The target was a DUF1499 domain-containing protein from an unclassified Endozoicomonas, and the sequence used may represent a single domain of it. Its site combined an acidic helical face with loops bearing aromatic and basic side chains. The binder was an antibody Fv. All structures were model-generated, and effects on binding were predicted from those interfaces rather than measured.

Target sequence: MSCPDTPNCVSSQATGDQYIAPLVAPESTSKSNTPEIKQTLIDILSRWPRTEVTSNKNNIITAVISSRWMGFKDDLVLVVNNDESVDVRSSSRTGHYDFGVNRERVEELRGDLTR

Starting Fv: VH: QVQLQESGPGLVKPSETLSLTCTVSGGSIIVKDVYWGWIRQPPGKGLEWIGSISHTGTTNYNPSLKSRVTISVDTSKNQFSLKMNSMTAADTAVYYCARIGDLEEEDEDGNVYLAFPYWGQGTLVTVSS VL: QSALTQPPSVSGAPGQRVAISCTGSSAIDDDGNFVHWYQQLPRTAPKLLIYGNSKRASGVPDRFSGSQSGTSASLVITGLQPEDEADYFCQSLDSSLKSLVFGTGTKVTVL

Modelled complex:
């Protein structure tokens, strides 16, 4: 869940410029019929273009996004914690500076969770 | 057709703060995979990117200016803004807002290019005592 | 260093071919960031001409073309016309500077 020392990664367990806040479940789900946050995240990622959910076992979701920027592949890792916070890492497999794309991806996901 | 228009004072005193707003019309500022940016051009000279912001608030700044620049977005007003502290005569320029993003309808390879397809008309800011 | 360098001026007679170079060791490479080109008429905002090294923006005549090789990019205007008299700028992402960078600019004069 940590980042390499390159400006193309953000993580909720990193420090400094690579830090990004964990995702948080919306509190609207007091009713028992509300989907759990894991399934909500999978549903959101399934609708994203160029995105493939590669694993959803246990409390961990992984996805690969084919970046529109020069065709790089980016990895997204989500760990759903017992308190319904979600630790996150978004990182490019290759390249150097991502112009903030990995940070923007996490913020788009945060927005989609809140509707 | 998306249109951008800069607004703000044309005259700023040395050491004071420039404040500009860009109003987006003909479309929403809430667009995935684009950034909203500020560029300046001293009279008769070249173009300098100042910084950019996404609709979610993710910023990128030119490192040479970062210490005195703040860019913000107000999606409810369909606007984004520039503040630049400690203005000097060297900051006299035409200031443009622009969209940084793709021409997706014309780009079948699916890439998003960090180019400037849409610009405001520009506003001259003079720094004078 | 990382600046995008262009010749200050080029000129040609109507109908001729002119080429504008753009060089930058950290902003232009074969596997790196794309180069884009802009035309700027006097007292107007720049207009995107070429993006992604060689793709023409909508409405741009096919006498404008772009290419990239090594640490250099080129804008070529064939069949030069009087309305092509303008300033031209290249632009890219420079990863070492963590910046979007514009070239130094080239004035095209039609004789």
């Amino acid at each position: 869940m940590s980042c390499p020392d390159t400006p193309n990664c953000v993580s909720s367990q990193a420090t400094g410029d690579q830090y990004i806040a964990p995702l948080v479940a919306p509190e609207s789900t007091s009713k028992s019929n509300t989907p759990e946050i894991k399934q909500t995240l999978i549903d959101i990622l399934s609708r994203w273009p160029r995105t493939e959910v590669t694993s959803n076992k246990n409390n961990i979701i992984t996805a690969v996004i084919s970046s529109r920027w020069m065709g790089f592949k980016d990895d997204l890792v989500l760990v759903v914690n017992n308190d319904e916070s979600v630790d996150v890492r978004s990182s490019s497999r290759t390249g150097h500076y991502d112009f903030g794309v990995n940070r923007e991806r996490v913020e788009e996901l945060r927005g989609d969770l809140t509707r | 057709q998306v249109q951008l228009q800069e607004s703000g004072p044309g005259l700023v005193k040395p050491s004071e703060t420039l404040s500009l707003t860009c109003t987006v019309s003909g479309g929403s500022i809430i667009v995935k995979d684009v950034y909203w940016g500020w560029i300046r051009q001293p009279p008769g000279k070249g173009l300098e990117w100042i910084g950019s912001i996404s609709h979610t608030g993710t910023t990128n700044y030119n490192p040479s200016l970062k210490s005195r620049v703040t860019i913000s977005v107000d999606t409810s007003k369909n606007q984004f803004s520039l503040k630049m502290n400690s203005m000097t005569a060297a900051d006299t320029a035409v200031y443009y807002c622009a969209r940084i993003g793709d021409l997706e309808e014309e780009d079948e390879d699916g890439n998003v290019y960090l180019a400037f397809p849409y610009w405001g008309q520009g506003t001259l800011v003079t720094v004078s005592s | 260093q990382s600046a995008l360098t262009q010749p200050p001026s080029v000129s040609g007679a109507p109908g001729q071919r002119v080429a504008i170079s753009c060089t930058g060791s950290s902003a232009i490479d074969d596997d790196g960031n794309f180069v884009h080109w802009y035309q700027q008429l006097p007292r107007t905002a720049p207009k995107l001409l070429i993006y992604g090294n060689s793709k023409r923006a909508s409405g741009v005549p096919d006498r404008f073309s772009g290419s990239q090789s090594g640490t250099s990019a080129s804008l070529v205007i064939t069949g030069l016309q009087p309305e092509d008299e303008a300033d031209y700028f290249c632009q890219s992402l420079d990863s070492s500077l963590k910046s979007l960078v514009f070239g130094t600019g080239t004035k095209v004069t039609v004789l």

Binder residues are marked HC (heavy chain) or LC (light chain) and numbered sequentially along each chain. Unmarked residues belong to the target, whose site included R103, E104, E107, E108 and D112 in helices and R50, R68, W69, H96, Y97 and F99 in loops.

## Step 1: HC D102→E

Taken on its own, HC D102→E appeared to be binding-neutral in the model. The CDR-H3 aspartate had formed a salt bridge with R68, whereas the longer glutamate found no consistent partner. That bridge therefore seemed to contribute little, and the starting design remained the running best.

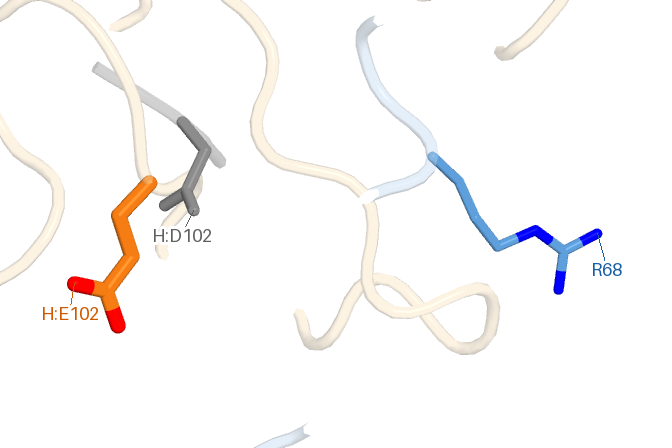
HC D102→E beside target R68, with the old side chain in gray, the new one in orange and target residues in blue. These views use one predicted model apiece and draw its polar contacts as dashes; the text counts only contacts that most of the models share.

## Step 2: HC K32→R and LC S95→D

The predicted affinity of the HC K32→R, LC S95→D variant came out ahead of the running best. In CDR-H1, lysine had lain against E108 and paired with D112; arginine, with its broader charged group, formed salt bridges with both. In CDR-L3, serine had only grazed H96 and Y97, while aspartate rested against them and hydrogen-bonded to H96 and the Y97 backbone.

These gains plausibly outweighed losses that included the HC D33 salt bridge to R50 and the HC Y35 hydrogen bond to the F99 backbone. Neither mutation could be credited alone, and both were carried forward.

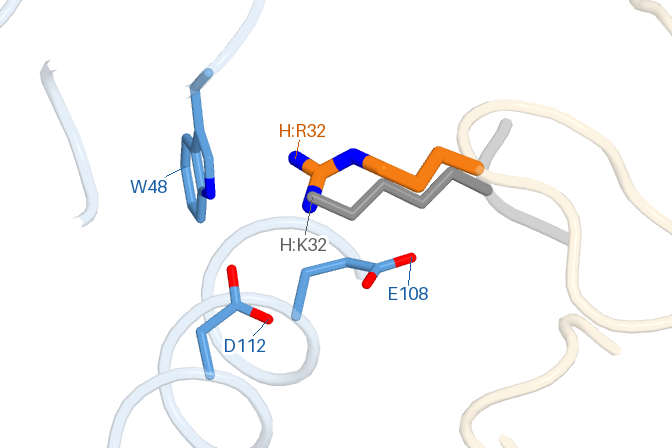
HC K32→R with target W48, E108 and D112.

## Step 3: HC G110→D and LC L100→W

Our model suggested that HC G110→D with LC L100→W severely hindered recognition of the target. The CDR-H3 glycine had skirted R50 and R68, and the CDR-L3 leucine had lain against F99. The variant could not be placed reliably, so its contacts were unknown. Tryptophan may have crowded F99, but the mutations were not separated, and both were dropped.

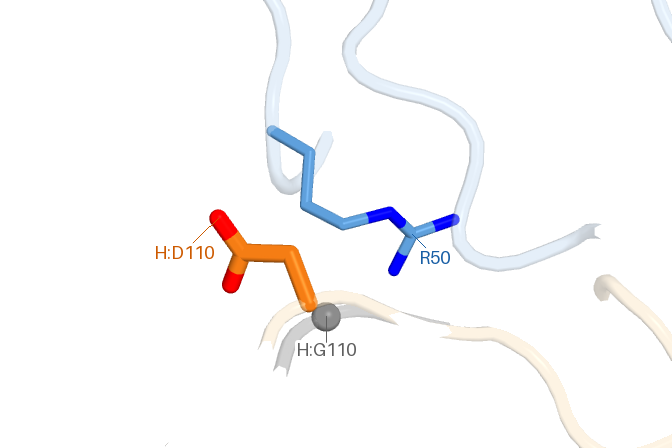
HC G110→D near target R50.

## Step 4: HC S54→T and HC N60→Q

According to the model, HC S54→T with HC N60→Q, both in CDR-H2, likely enhanced binding. Threonine preserved the serine's hydrogen bond to E104. Glutamine kept the hydrogen bond to Y97 and gave up the one to the F99 backbone, but its longer side chain lay against Y97 and G100 as well as F99.

Elsewhere, HC D33 regained R50 and LC N33 hydrogen-bonded to R68, while some nonpolar contact with R68 and W69 disappeared. Wider coverage of the aromatic loop may have helped, though its share was not isolated. The pair joined the running best.

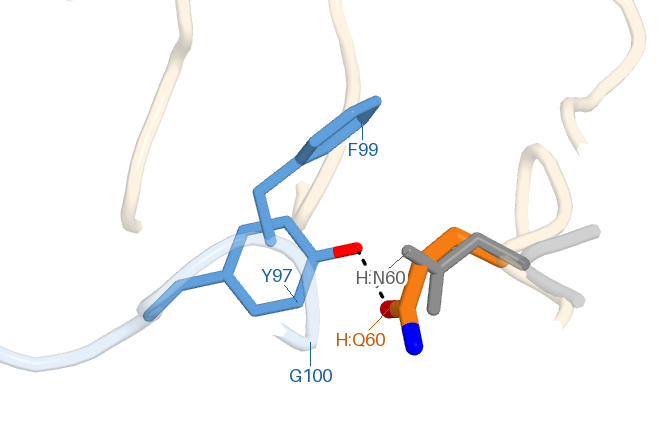
HC N60→Q with target Y97, F99 and G100.

## Step 5: HC T58→V

As a single mutation, HC T58→V appeared to favor binding in the prediction. The CDR-H2 threonine had touched R103 and hydrogen-bonded to E104. Valine, similar in shape but lacking the hydroxyl, nestled against R103, E104 and E107. The carbon stems of these charged residues offer nonpolar surface, and covering it was probably worth more than the hydrogen bond. Valine was retained.

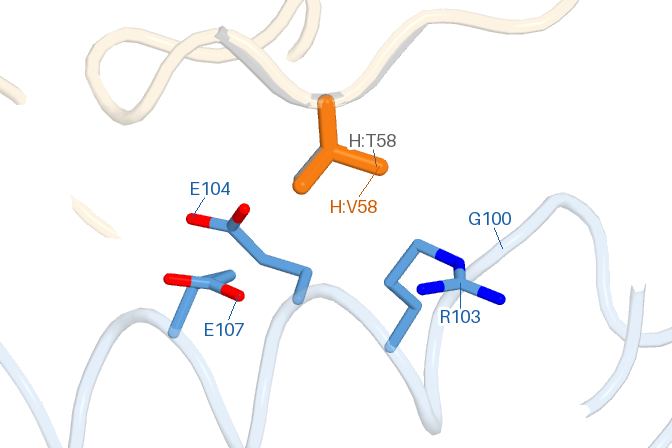
HC T58→V with target G100, R103, E104 and E107.

## Step 6: HC Y35→T and HC G110→A

Set against the running best, the computed affinity of the HC Y35→T, HC G110→A variant fell far behind. Threonine in CDR-H1 still reached F99, as tyrosine had, and alanine in CDR-H3 only brushed R68, W69 and M70. However, HC Q60 lost its close fit against Y97 and G100. Removing the ring may have loosened the arrangement around F99, although an effect of alanine could not be excluded. Neither was kept.

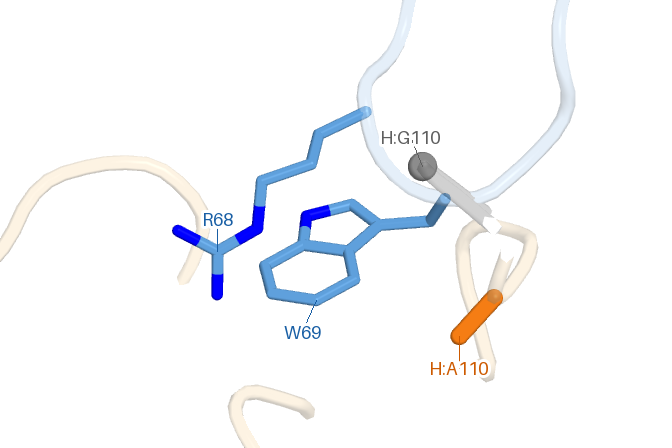
HC G110→A near target R68 and W69, with the old binder laid onto the new pose.

## Step 7: HC S52→G

The model indicated that HC S52→G hindered recognition of the target. This CDR-H2 serine had made only glancing contact with F99, and glycine made no lasting contact. HC Q60 drew away from Y97 and G100, and HC N111 from R68, despite regained hydrogen bonds from HC Y35 to the F99 backbone and from LC D95 to H96. Serine may have supported its neighbors in a way that flexible glycine could not, and it stayed in place.

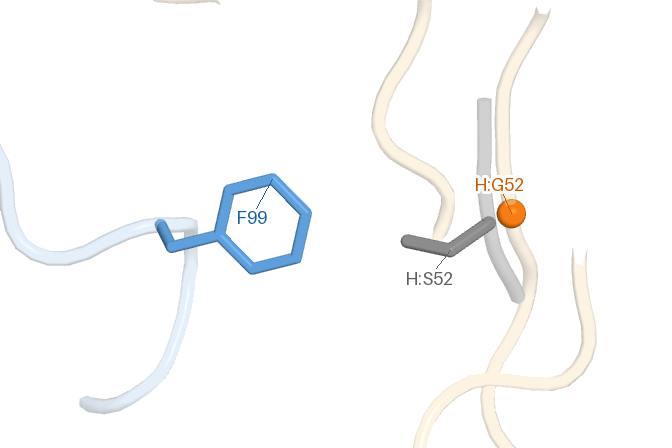
HC S52→G near target F99.

## Step 8: HC N111→Q

From what the model showed, HC N111→Q likely had little effect on binding. The CDR-H3 asparagine had rested against R68 and W69 and hydrogen-bonded to the W69 backbone. Glutamine kept these interactions and also bonded to the R68 backbone. Either amide apparently suited this loop, and the running best was unchanged.

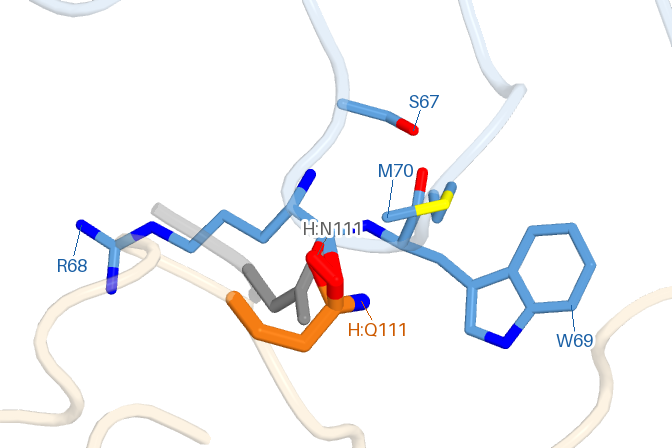
HC N111→Q with target S67, R68, W69 and M70.

## Step 9: LC D95→M and LC K98→W

Taken together, LC D95→M and LC K98→W appeared to strongly disfavor binding in the model. In CDR-L3, aspartate had contacted H96, and lysine had lain against P7 and Y97. No dependable complex emerged for the variant. Two bulky, uncharged replacements may have overfilled this edge of the site, but no contacts were available to confirm it. Both were discarded.

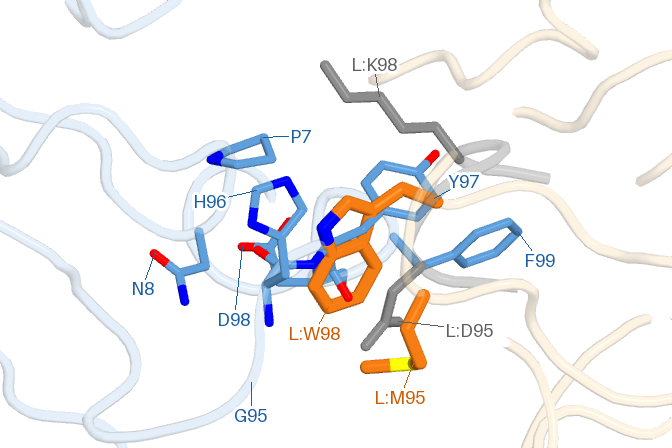
LC K98→W and LC D95→M near target P7, H96 and Y97, with the variant laid onto the earlier design's pose.

## Step 10: HC T54→I and HC L114→F

The expected affinity of the HC T54→I, HC L114→F variant came out far below that of the running best, and its placement was uncertain. Isoleucine in CDR-H2 lacked the hydroxyl that had bonded to E104, while phenylalanine in CDR-H3 enlarged a leucine already touching F99. Either the lost bond or crowding could have been responsible, and the pair was not adopted.

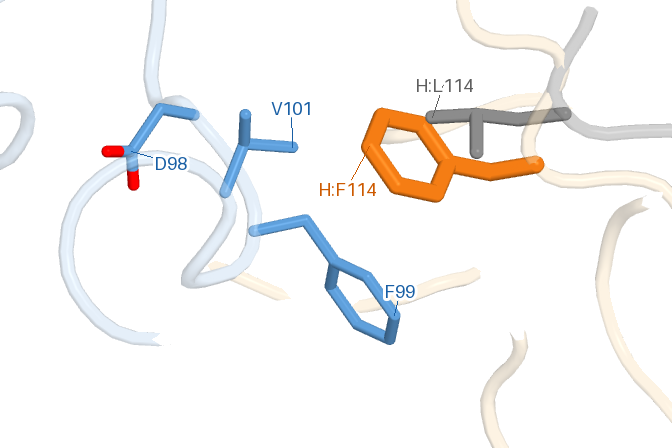
HC L114→F with target D98, F99 and V101.

## Step 11: HC R32→K and HC L114→S

Our model suggested that HC R32→K with HC L114→S greatly impaired recognition, leaving no trustworthy binding geometry. Arginine had lain against W48 and E108 and paired with D112, and leucine had contacted F99. Because lysine had been compatible with a modelled complex in the starting design, suspicion fell more on the small, polar serine, though this remained an inference. Both mutations were rejected.

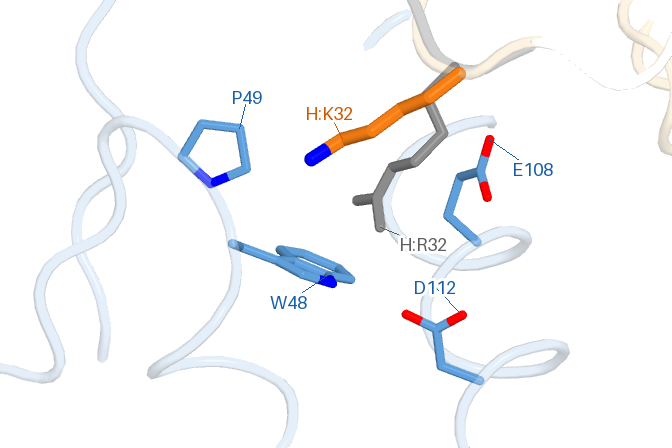
HC R32→K near target W48, E108 and D112, with the variant laid onto the earlier design's pose.

## Step 12: HC Y35→F and HC G110→E

By the model's account, HC Y35→F with HC G110→E likely left binding about the same. Phenylalanine maintained contact with F99, suggesting that the tyrosine hydroxyl was dispensable. Glutamate merely grazed R50 without forming a salt bridge, and HC N111 lost its close fit against W69. The running best stood, but this tolerance of a larger side chain at HC 110 pointed toward LC L100→W and HC Y35→T as the likelier liabilities in steps 3 and 6.

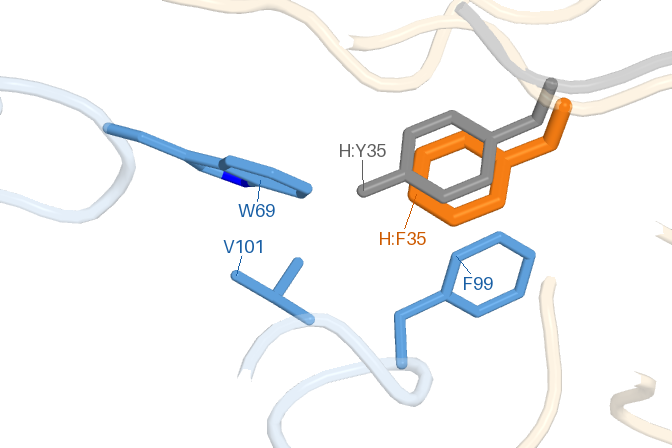
HC Y35→F with target W69, F99 and V101.

## Step 13: HC Y35→W

On its own, HC Y35→W appeared neutral for predicted binding. Tryptophan met F99 as tyrosine had, while HC R32 came near the like-charged R115. The position seemed to accept different aromatic rings without rewarding extra size, and tyrosine was kept.

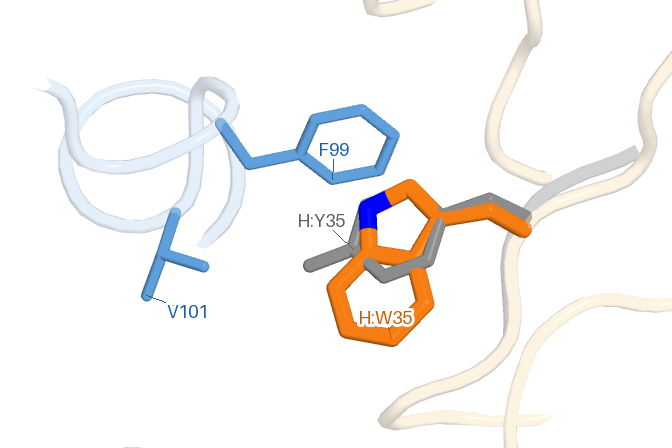
HC Y35→W with target F99 and V101.

## Step 14: HC R32→Y and HC H55→Y

The modelled affinity of the HC R32→Y, HC H55→Y variant trailed the running best by a wide margin. Both tyrosines touched E108, but HC Y32 lost contact with W48 and replaced the D112 salt bridge with a hydrogen bond. In CDR-H2, HC Y55 lacked the histidine's hydrogen bond to E108, and HC Q60 also fitted less closely against Y97. Poorer complementarity to the acidic surface was a plausible cause, and neither mutation was retained.

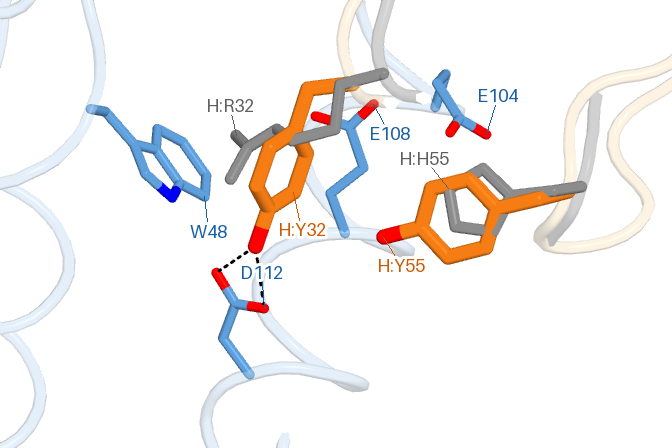
HC R32→Y and HC H55→Y with target W48, E104, E108 and D112.

## Final design and target preferences

The best design overall was that of step 5, carrying HC K32→R, HC S54→T, HC T58→V, HC N60→Q and LC S95→D. It was predicted to bind far better than the starting Fv, with moderate confidence in the modelled interface.

Final Fv: VH: QVQLQESGPGLVKPSETLSLTCTVSGGSIIVRDVYWGWIRQPPGKGLEWIGSITHTGVTQYNPSLKSRVTISVDTSKNQFSLKMNSMTAADTAVYYCARIGDLEEEDEDGNVYLAFPYWGQGTLVTVSS VL: QSALTQPPSVSGAPGQRVAISCTGSSAIDDDGNFVHWYQQLPRTAPKLLIYGNSKRASGVPDRFSGSQSGTSASLVITGLQPEDEADYFCQSLDDSLKSLVFGTGTKVTVL

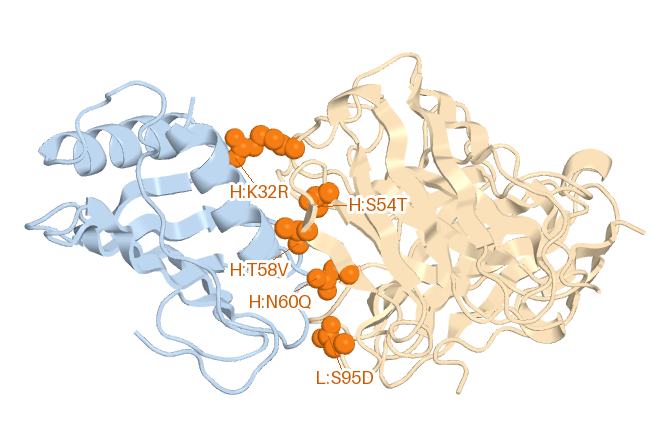
The final complex, with the target in pale blue, the binder in pale orange and side chains that differ from the start as orange spheres.

On the acidic face, the predictions favored arginine at HC 32 for D112, histidine at HC 55 for E108, and small hydroxyl-bearing residues at HC 54 and HC 56 for E104. Valine at HC 58, against R103, E104 and E107, was the only gain traced to a single mutation.

Around F99, they favored an aromatic ring at HC 35, leucines at HC 114 and LC 100, and glutamine at HC 60, alongside the untested HC W49 and LC L93. Aspartate at LC 95 and lysine at LC 98 accompanied H96 and Y97, and either amide at HC 111 suited R68 and W69.

The predictions argued against glycine at HC 52. On evidence from paired mutations only, they also discouraged resizing the leucines beside F99, removing the HC 35 ring, adding hydrophobic bulk at LC 95 and LC 98, and sacrificing the salt bridge or hydrogen bonds from HC 32, HC 54 and HC 55 to the acidic face.